# Reading a Nanobody Interface on HPr

The target is the phosphocarrier protein HPr: MSEANGQPLVRELPILNKKGLHARASAKFVQTVENFPDAEVKVTRNGETVHGSSIMGLMMLSAGIGSSITVETSGAQAAEAMAAIEALLADRFHEEE

The starting binder is a nanobody of 122 residues: QVQLQESGGGLVQAGGSLRLSCAASGTIVSINEMGWYRQAPGKEREFVATINKSGYIYYADSVKGRFTISRDNAKNTVYLQMNSLKPEDTAVYYCAVFVISYGSGSGDTLYWGQGTQVTVSS

Backbone model:
């Protein structure tokens, strides 16, 4: 039985850190995604979709505190990637604020 | 520290082509993402194109189909092939490099080049 490149998971996740998807937060997002080489991650805000492995793409979304992003994960590690991303955002990208 | 050397700018007629290059040097670090921004007089600096270390590429809508970004990881060099140039492409073009630091105390850093002028005459 093979694990199919499966159904994508889609979640709308709030931005809880004061600075939002600025350079450091975007880098931490990408580092988290890179832990899951068998997952593909896409991030959408206001109709603009960027790849979750692009720091400059994520910054371009301009997602500030109080906004949300839509995260889509697919592939064999989609569930693990989504869980890690949710934890990162809930922990405010490990930022004091 | 990372130093960026841009080249390839100049004056070209509308419809023409230019190729920009940017080589990164200095302290050996892992370069996560390289790209290009531009700034026309009186306007904010705007995103043009980026390519990450795995080869994922993203373009601004205004340049899609005309510009092509590529990188040579062995040379830490990013290129921007600009075709079908228009007068509205006139700007100073800036190389940008994002370095992820894995050491204590050093943060992730976005480095900028000094810029190279591209002028497209009608």
């Amino acid at each position: 039985m093979s694990e199919a490149n499966g159904q994508p998971l889609v979640r709308e996740l709030p931005i809880l850190n004061k600075k939002g998807l600025h350079a450091r937060a975007s880098a931490k997002f990408v580092q988290t995604v890179e832990n899951f080489p068998d997952a593909e991650v896409k991030v959408t805000r206001n109709g603009e979709t960027v790849h979750g492995s692009s720091i400059m793409g994520l910054m371009m979304l301009s997602a500030g505190i109080g906004s949300s992003i839509t995260v889509e994960t697919s592939g064999a590690q989609a569930a693990e990637a989504m869980a890690a991303i949710e934890a990162l955002l809930a922990d405010r990208f490990h930022e004091e604020e | 520290q990372v130093q960026l050397q841009e080249s390839g700018g100049g004056l070209v007629q509308a419809g023409g082509s230019l190729r920009l290059s940017c080589a990164a040097s200095g302290t050996i670090v892992s370069i996560n993402e390289m790209g290009w921004y531009r700034q026309a007089p009186g306007k904010e600096r705007e995103f043009v194109a980026t390519i990450n270390k795995s080869g994922y590429i993203y373009y601004a809508d205004s340049v899609k189909g005309r510009f092509t970004i590529s990188r040579d990881n062995a040379k830490n060099t990013v290129y921007l092939q600009m075709n079908s140039l228009k007068p509205e492409d006139t700007a100073v073009y800036y190389c940008a490099v994002f370095v992820i630091s894995y050491g204590s105390g050093s943060g992730d850093t976005l480095y900028w080049g000094q810029g190279t002028q591209v002028t497209v005459s009608s």

The site spans HPr's helical residues A23, A27, E34, I55, M56 and M60, its strand residue H51, and its loop residues S53 and S54. It offers both greasy surface and hydrogen-bonding partners. Numbering runs sequentially along each chain, without an antibody scheme.

Every structure and outcome here is computed, and none is measured at the bench. Each mutant is made from the working design, the best so far, and compared with it. Substitutions are always in the nanobody.

## 1. E33L + Y102S

Problem: E33, in CDR1, hydrogen-bonds to HPr's S54 and the backbone of its I55 and M56, resting against all of them. Y102, in CDR3, grazes HPr's Q31. What do leucine and serine do here?

Solution: They are predicted to impair binding, and the mutant has no reliable placement. Leucine cannot accept hydrogen bonds, a likely cost, though Y102S may contribute.

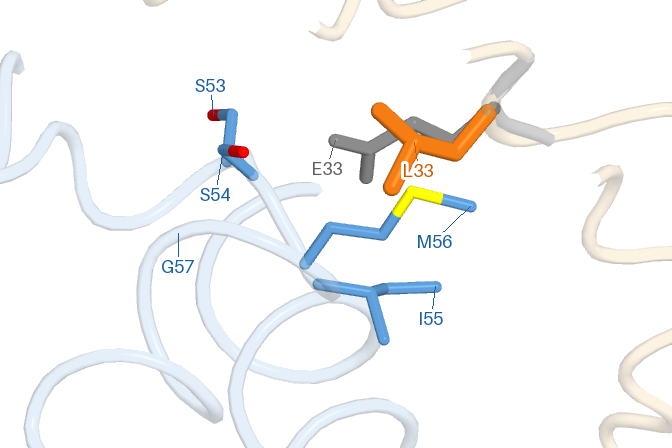
E33L laid onto the earlier pose near HPr's S54, I55 and M56, with the old side chain gray, the new one orange and target residues blue. Here and below, any dashes link polar atoms that lie close in one sampled model; the description keeps to bonds found in a majority of the models.

## 2. E33Y + T50N + F98Y

Problem: Besides E33, this mutant changes T50 in CDR2, which lies against HPr's M56, and F98 in CDR3, which covers HPr's A23, A27 and I55. How do these replacements fare?

Solution: Binding is predicted to be weaker, with the pose uncertain. Tyrosine is a bulky, uncharged stand-in for glutamate, and the other substitutions bring polar groups to greasy surface. Any could be responsible.

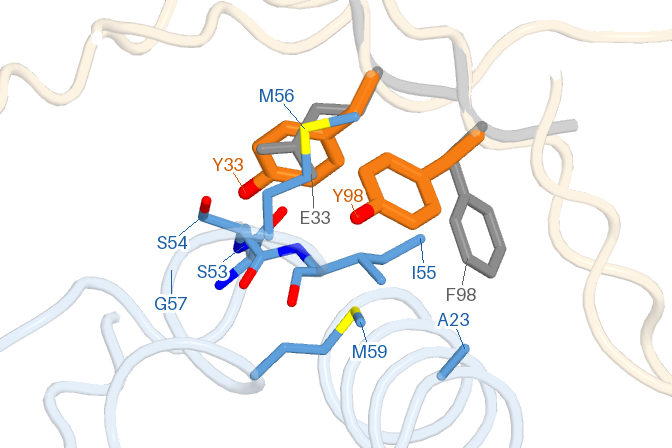
E33Y and F98Y laid onto the earlier pose near HPr's A23, S54, I55 and M56.

## 3. Y58Q + F98W

Problem: Y58, in CDR2, hydrogen-bonds to HPr's E48 and leans on its E48 and V50. F98 covers the target's greasy patch. What follows from removing one ring and enlarging the other?

Solution: The pair is expected to hurt, and no dependable complex emerges. Tryptophan may crowd the patch, but its effect cannot be separated from glutamine's.

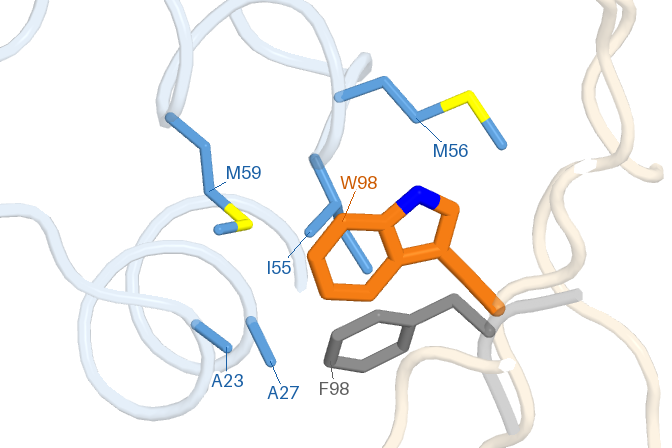
F98W beside HPr's A23, A27 and I55.

## 4. E33K + Y56H

Problem: E33 accepts hydrogen bonds from the target backbone. Y56, in CDR2, bonds to the backbone of HPr's H51 and rests on its H51 and S54. Do lysine and histidine suit these places?

Solution: The result is a predicted loss, with no trustworthy pose. Lysine, a donor, probably cannot replace a carboxylate facing backbone NH groups. Histidine's share is unknown.

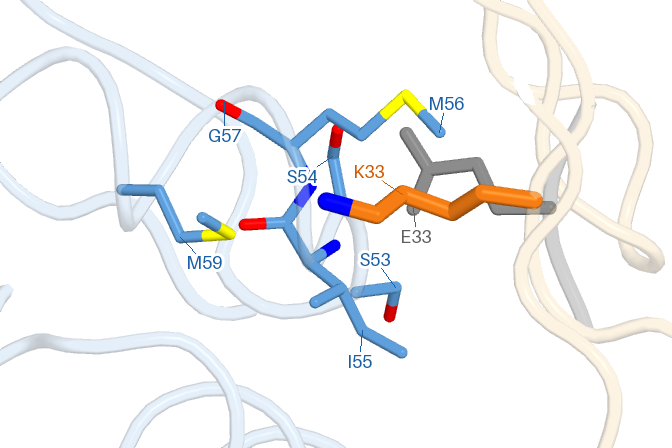
E33K laid onto the earlier pose near HPr's S54, I55 and M56.

## 5. F98L + G107W

Problem: F98 touches HPr's A23, A27 and I55, while G107, also in CDR3, makes no lasting contact. What happens when the first shrinks and the second grows?

Solution: Predicted binding is reduced, and the docking is unresolved. Contacts offer no explanation, although replacing a flexible glycine with tryptophan could distort the loop.

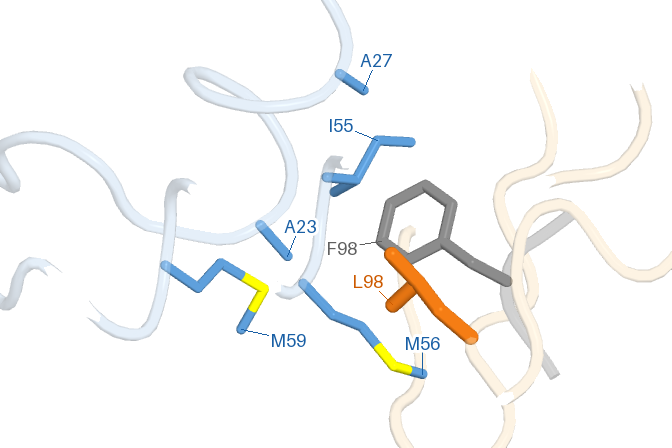
F98L beside HPr's A23, A27 and I55.

## 6. N32M + E33N

Problem: N32, in CDR1, brushes HPr's E34 and I55, next to the hydrogen-bonded E33. How does the loop take methionine and asparagine?

Solution: This mutant is predicted to bind more weakly and finds no convincing position. Asparagine is shorter than glutamate and neutral, so polarity alone may not suffice at 33. Methionine could also contribute.

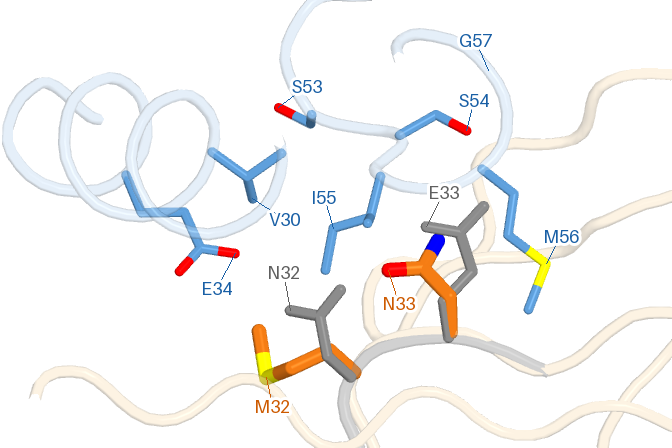
N32M and E33N laid onto the earlier pose near HPr's E34, S54, I55 and M56.

## 7. N52Y + K53Q

Problem: In CDR2, N52 hydrogen-bonds to the backbone of HPr's S53, and K53 forms a salt bridge with HPr's E34. What do tyrosine and glutamine bring?

Solution: They bring a predicted loss, leaving the pose in doubt. The ring may be too large for position 52, and neutral glutamine cannot keep the salt bridge.

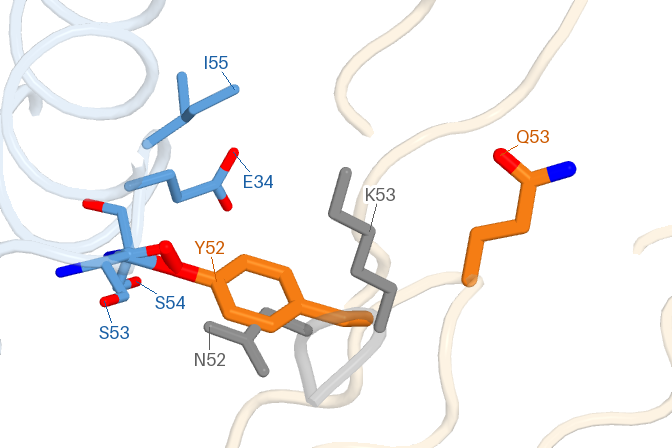
N52Y and K53Q near HPr's E34 and S53.

## 8. T50S + K53R

Problem: T50 lies against HPr's M56, and K53 pairs with HPr's E34. What is the effect of serine and arginine?

Solution: Predicted binding is essentially unchanged, so the working design stays. Both contacts survive, plausibly because a small hydroxyl side chain and a positive charge are preserved. Y58 loses its hydrogen bond to HPr's E48 without evident cost.

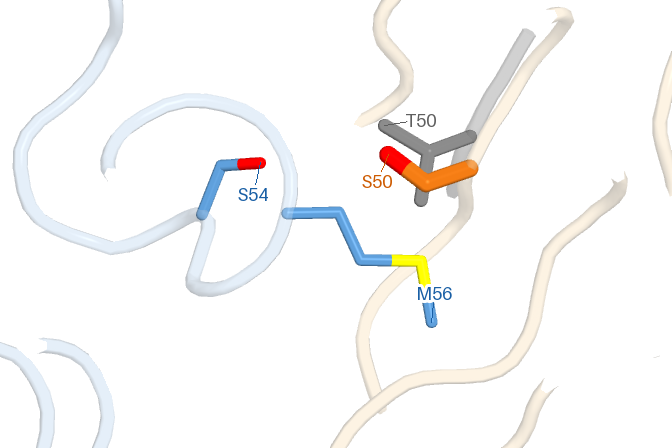
T50S beside HPr's S54 and M56.

## 9. E33R + T50Q

Problem: E33 and T50 both meet HPr's M56, with E33 also bonding to its backbone. How do longer side chains fare?

Solution: They are expected to hurt, and the complex cannot be placed with confidence. Arginine reverses the charge at 33, as lysine did, while glutamine may crowd the target's methionine.

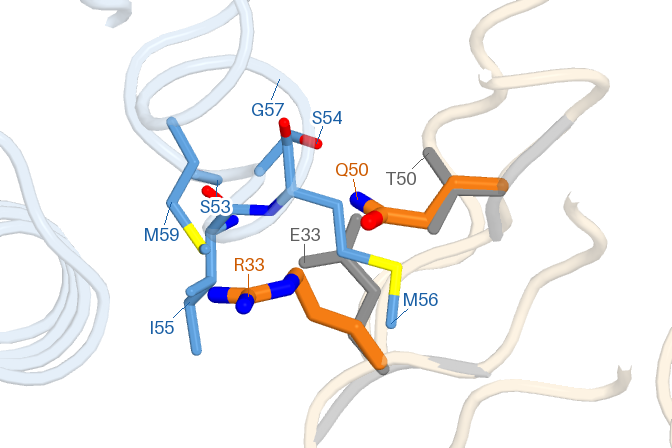
E33R and T50Q laid onto the earlier pose near HPr's S54, I55 and M56.

## 10. Y58F + A96K + F98D

Problem: Y58 contacts HPr's E48 and V50. In CDR3, A96 grazes HPr's M56, and F98 covers its A23, A27 and I55. What comes of removing a hydroxyl and adding opposite charges?

Solution: The combination is predicted to impair binding, with no credible pose. Burying charges against greasy surface is costly, which makes A96K and F98D the likelier culprits.

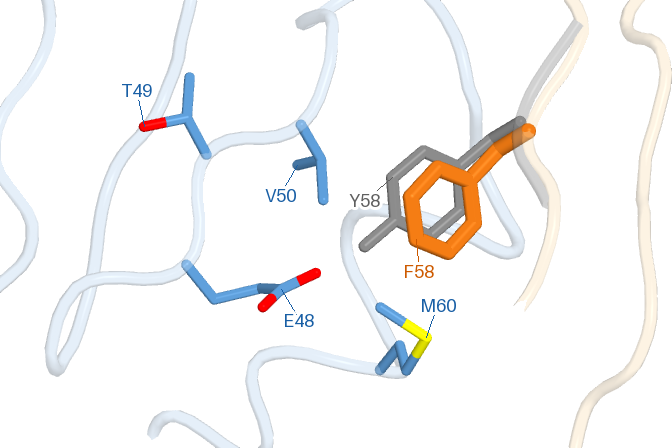
Y58F laid onto the earlier pose near HPr's E48 and V50.

## 11. Y56R + F98V

Problem: Y56 sits against HPr's H51 and S54, bonding to the H51 backbone, and F98 lies on HPr's A23, A27 and I55. What happens with arginine and valine in place of the rings?

Solution: The mutant is predicted to bind far more tightly and becomes the working design.

The pose shifts. R56 forms a salt bridge with HPr's E34 and leans on its S53, while V98 nestles against its I55, M56 and M59. Framework Y37 gains HPr's M56 and M60, and Y58 gains its H51. F47 leaves the target's M60, and the hydrogen bonds from N52 to HPr's S53 and from Y58 to HPr's E48 disappear. Compact valine may let the nanobody settle onto the methionines, but neither substitution is tested alone.

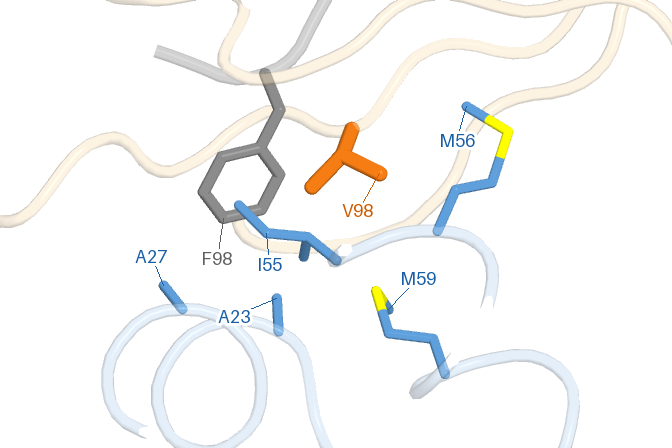
F98V beside HPr's I55, M56 and M59.

## 12. R56K + Y102N

Problem: R56 pairs with HPr's E34 and rests on its S53, while Y102 skims the target's R24 and Q31. How do lysine and asparagine compare?

Solution: Predicted binding stays about level, and the working design is retained. K56 only brushes HPr's S53, and N102 only its R24. The salt bridge is gone, which suggests it is dispensable.

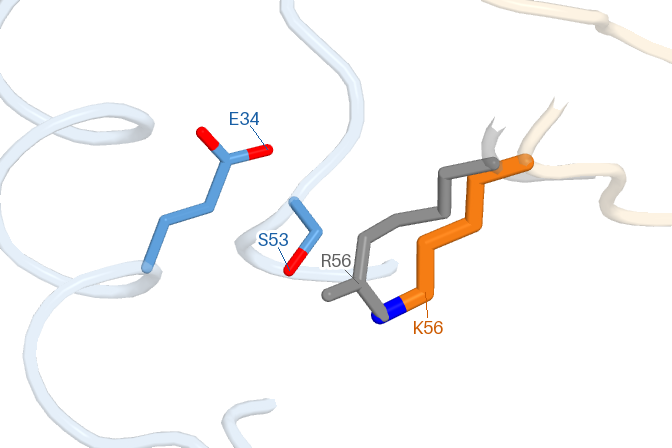
R56K near HPr's E34 and S53.

## 13. N32K + T50V

Problem: N32 lightly touches HPr's I55, and T50 rests on HPr's M56. What results from adding a charge at 32 and trading a hydroxyl for a methyl at 50?

Solution: A large predicted loss follows. Yet K32 gains a salt bridge with HPr's E34, and V50 still meets its M56, although Y58 comes off the target's H51. These contacts hardly explain so steep a fall. Since serine was tolerated at 50, the hydroxyl may matter, but lysine could equally be responsible.

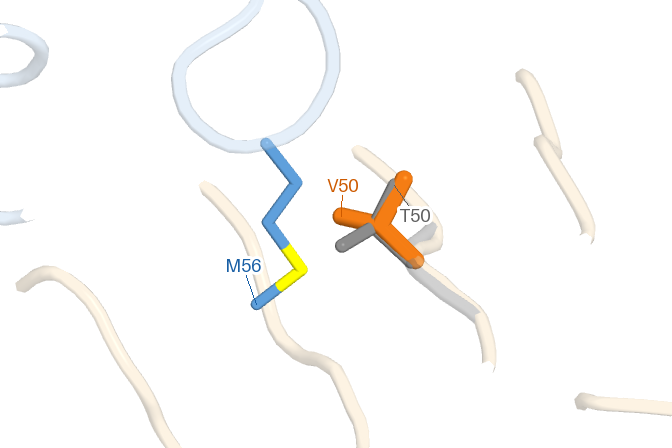
T50V beside HPr's M56, with the old binder laid onto the new pose.

## 14. Y58N + T109G + L110I

Problem: Y58 now lies along HPr's H51, S53 and S54 and hydrogen-bonds to its S53. In CDR3, T109 skims HPr's A23 and M59, and L110 meets its M56. How does this trio fare?

Solution: It is predicted to improve binding, and all three substitutions are carried forward.

N58 stays against HPr's H51 and bonds to both the side chain and backbone of its S53. I110 spreads across the target's M56, M59 and M60, while G109 remains marginal. Framework F47 gains HPr's H51. The nanobody's N52 and S54 hydrogen-bond to HPr's E34 as R56's salt bridge lapses. A better polar fit and broader methionine coverage could both contribute.

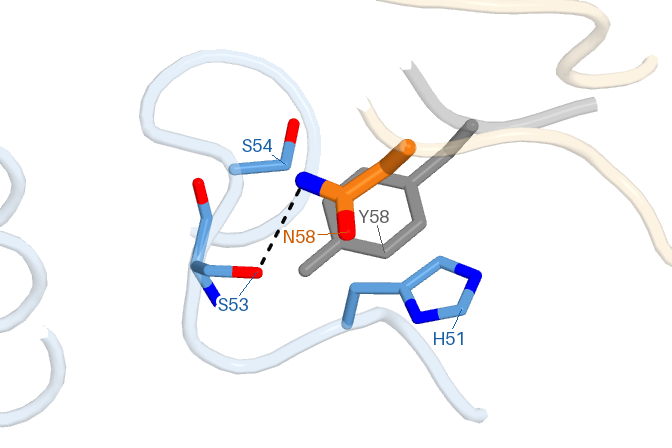
Y58N beside HPr's H51, S53 and S54.

## 15. M34Q + G35Y + N58F

Problem: The nanobody's M34 and G35, in CDR1, both graze HPr's M56. N58 rests on HPr's H51 and bonds to its S53. What do glutamine and two rings do?

Solution: Predicted binding is sharply reduced. Q34 makes no lasting contact, and F58 lies on HPr's S53 without hydrogen bonds. Y35 bonds to HPr's S54 and M56 backbone and presses on that methionine, while I100 gains the target's I55 and W112 its M56. However, E33 loses its bond to HPr's S54 and its packing on M56, and Y37 loses HPr's M60. The tyrosine may be displacing more valuable interactions.

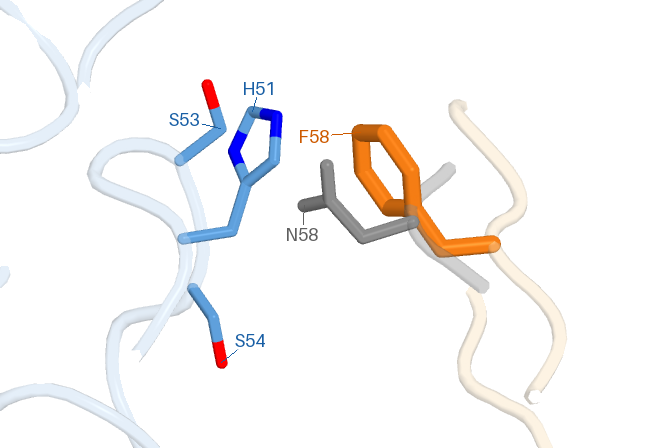
N58F beside HPr's H51, S53 and S54.

## 16. E33T + N58F + A96Y

Problem: E33 bonds to HPr's S54, I55 and M56, N58 bonds to its S53, and A96 now sits against its M56. How do threonine and two aromatics compare?

Solution: The mutant is predicted to bind much more weakly, and its placement is unreliable. Threonine probably falls short of glutamate's partners, phenylalanine cannot make asparagine's bonds, and tyrosine may overfill alanine's space. Blame cannot be apportioned.

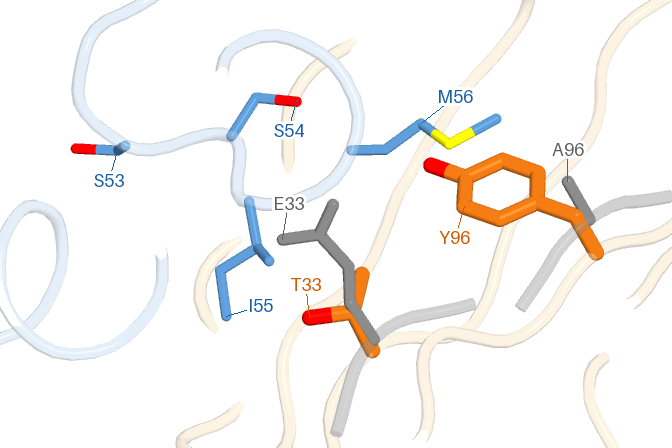
E33T and A96Y near HPr's S54, I55 and M56.

## 17. N52G + I57A

Problem: N52 hydrogen-bonds to HPr's E34, while I57, also in CDR2, has no persistent target contact. What does trimming both do?

Solution: It yields a predicted gain, and this mutant becomes the working design. Neither new residue holds a steady contact. N58 gains packing on HPr's S53, while R56 loses a hydrogen bond to it. The contacts leave the gain largely unexplained, though smaller residues may let the loop settle more comfortably.

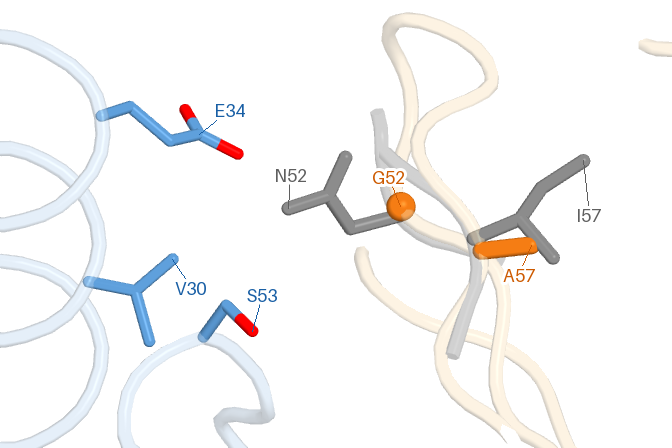
N52G and I57A near HPr's V30, E34 and S53.

## What HPr wants from a binder

The best design overall is mutant 17, carrying N52G + Y56R + I57A + Y58N + F98V + T109G + L110I. It is predicted to bind far more tightly than the start, with a confidently modelled interface.

Its sequence is: QVQLQESGGGLVQAGGSLRLSCAASGTIVSINEMGWYRQAPGKEREFVATIGKSGRANYADSVKGRFTISRDNAKNTVYLQMNSLKPEDTAVYYCAVVVISYGSGSGDGIYWGQGTQVTVSS

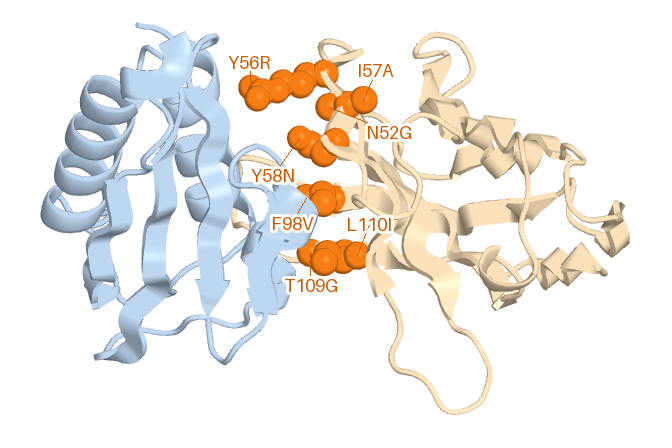
The final complex, with HPr pale blue, the nanobody pale orange and side chains that differ from the start as orange spheres.

The predictions favor glutamate at nanobody position 33, bonding to HPr's S54 and the backbone of its I55 and M56. Every mutant replacing it fares worse, though each carries other substitutions too.

They also favor close hydrophobic cover for HPr's I55, M56, M59 and M60. Small A96 and branched V98 and I110 supply it, helped by framework Y37 and W112.

Along the polar edge, the favored side chains are small hydrogen-bond formers. T50 bonds to HPr's S54 and N58 to its S53, while F47 and the backbone of Y59 engage its H51. Glycine is accommodated at 52, and either arginine or lysine at 56. At the rim, the nanobody's Y102, G103 and D108 meet HPr's R24, with D108 forming a salt bridge.

The predictions discourage charges against the greasy patch, bulky rings at 35, 52 and 96, and phenylalanine at 58, all judged from combined substitutions. They also give little reason to chase a salt bridge with HPr's E34, since one appears in a mutant with a large predicted loss and another vanishes during a predicted gain.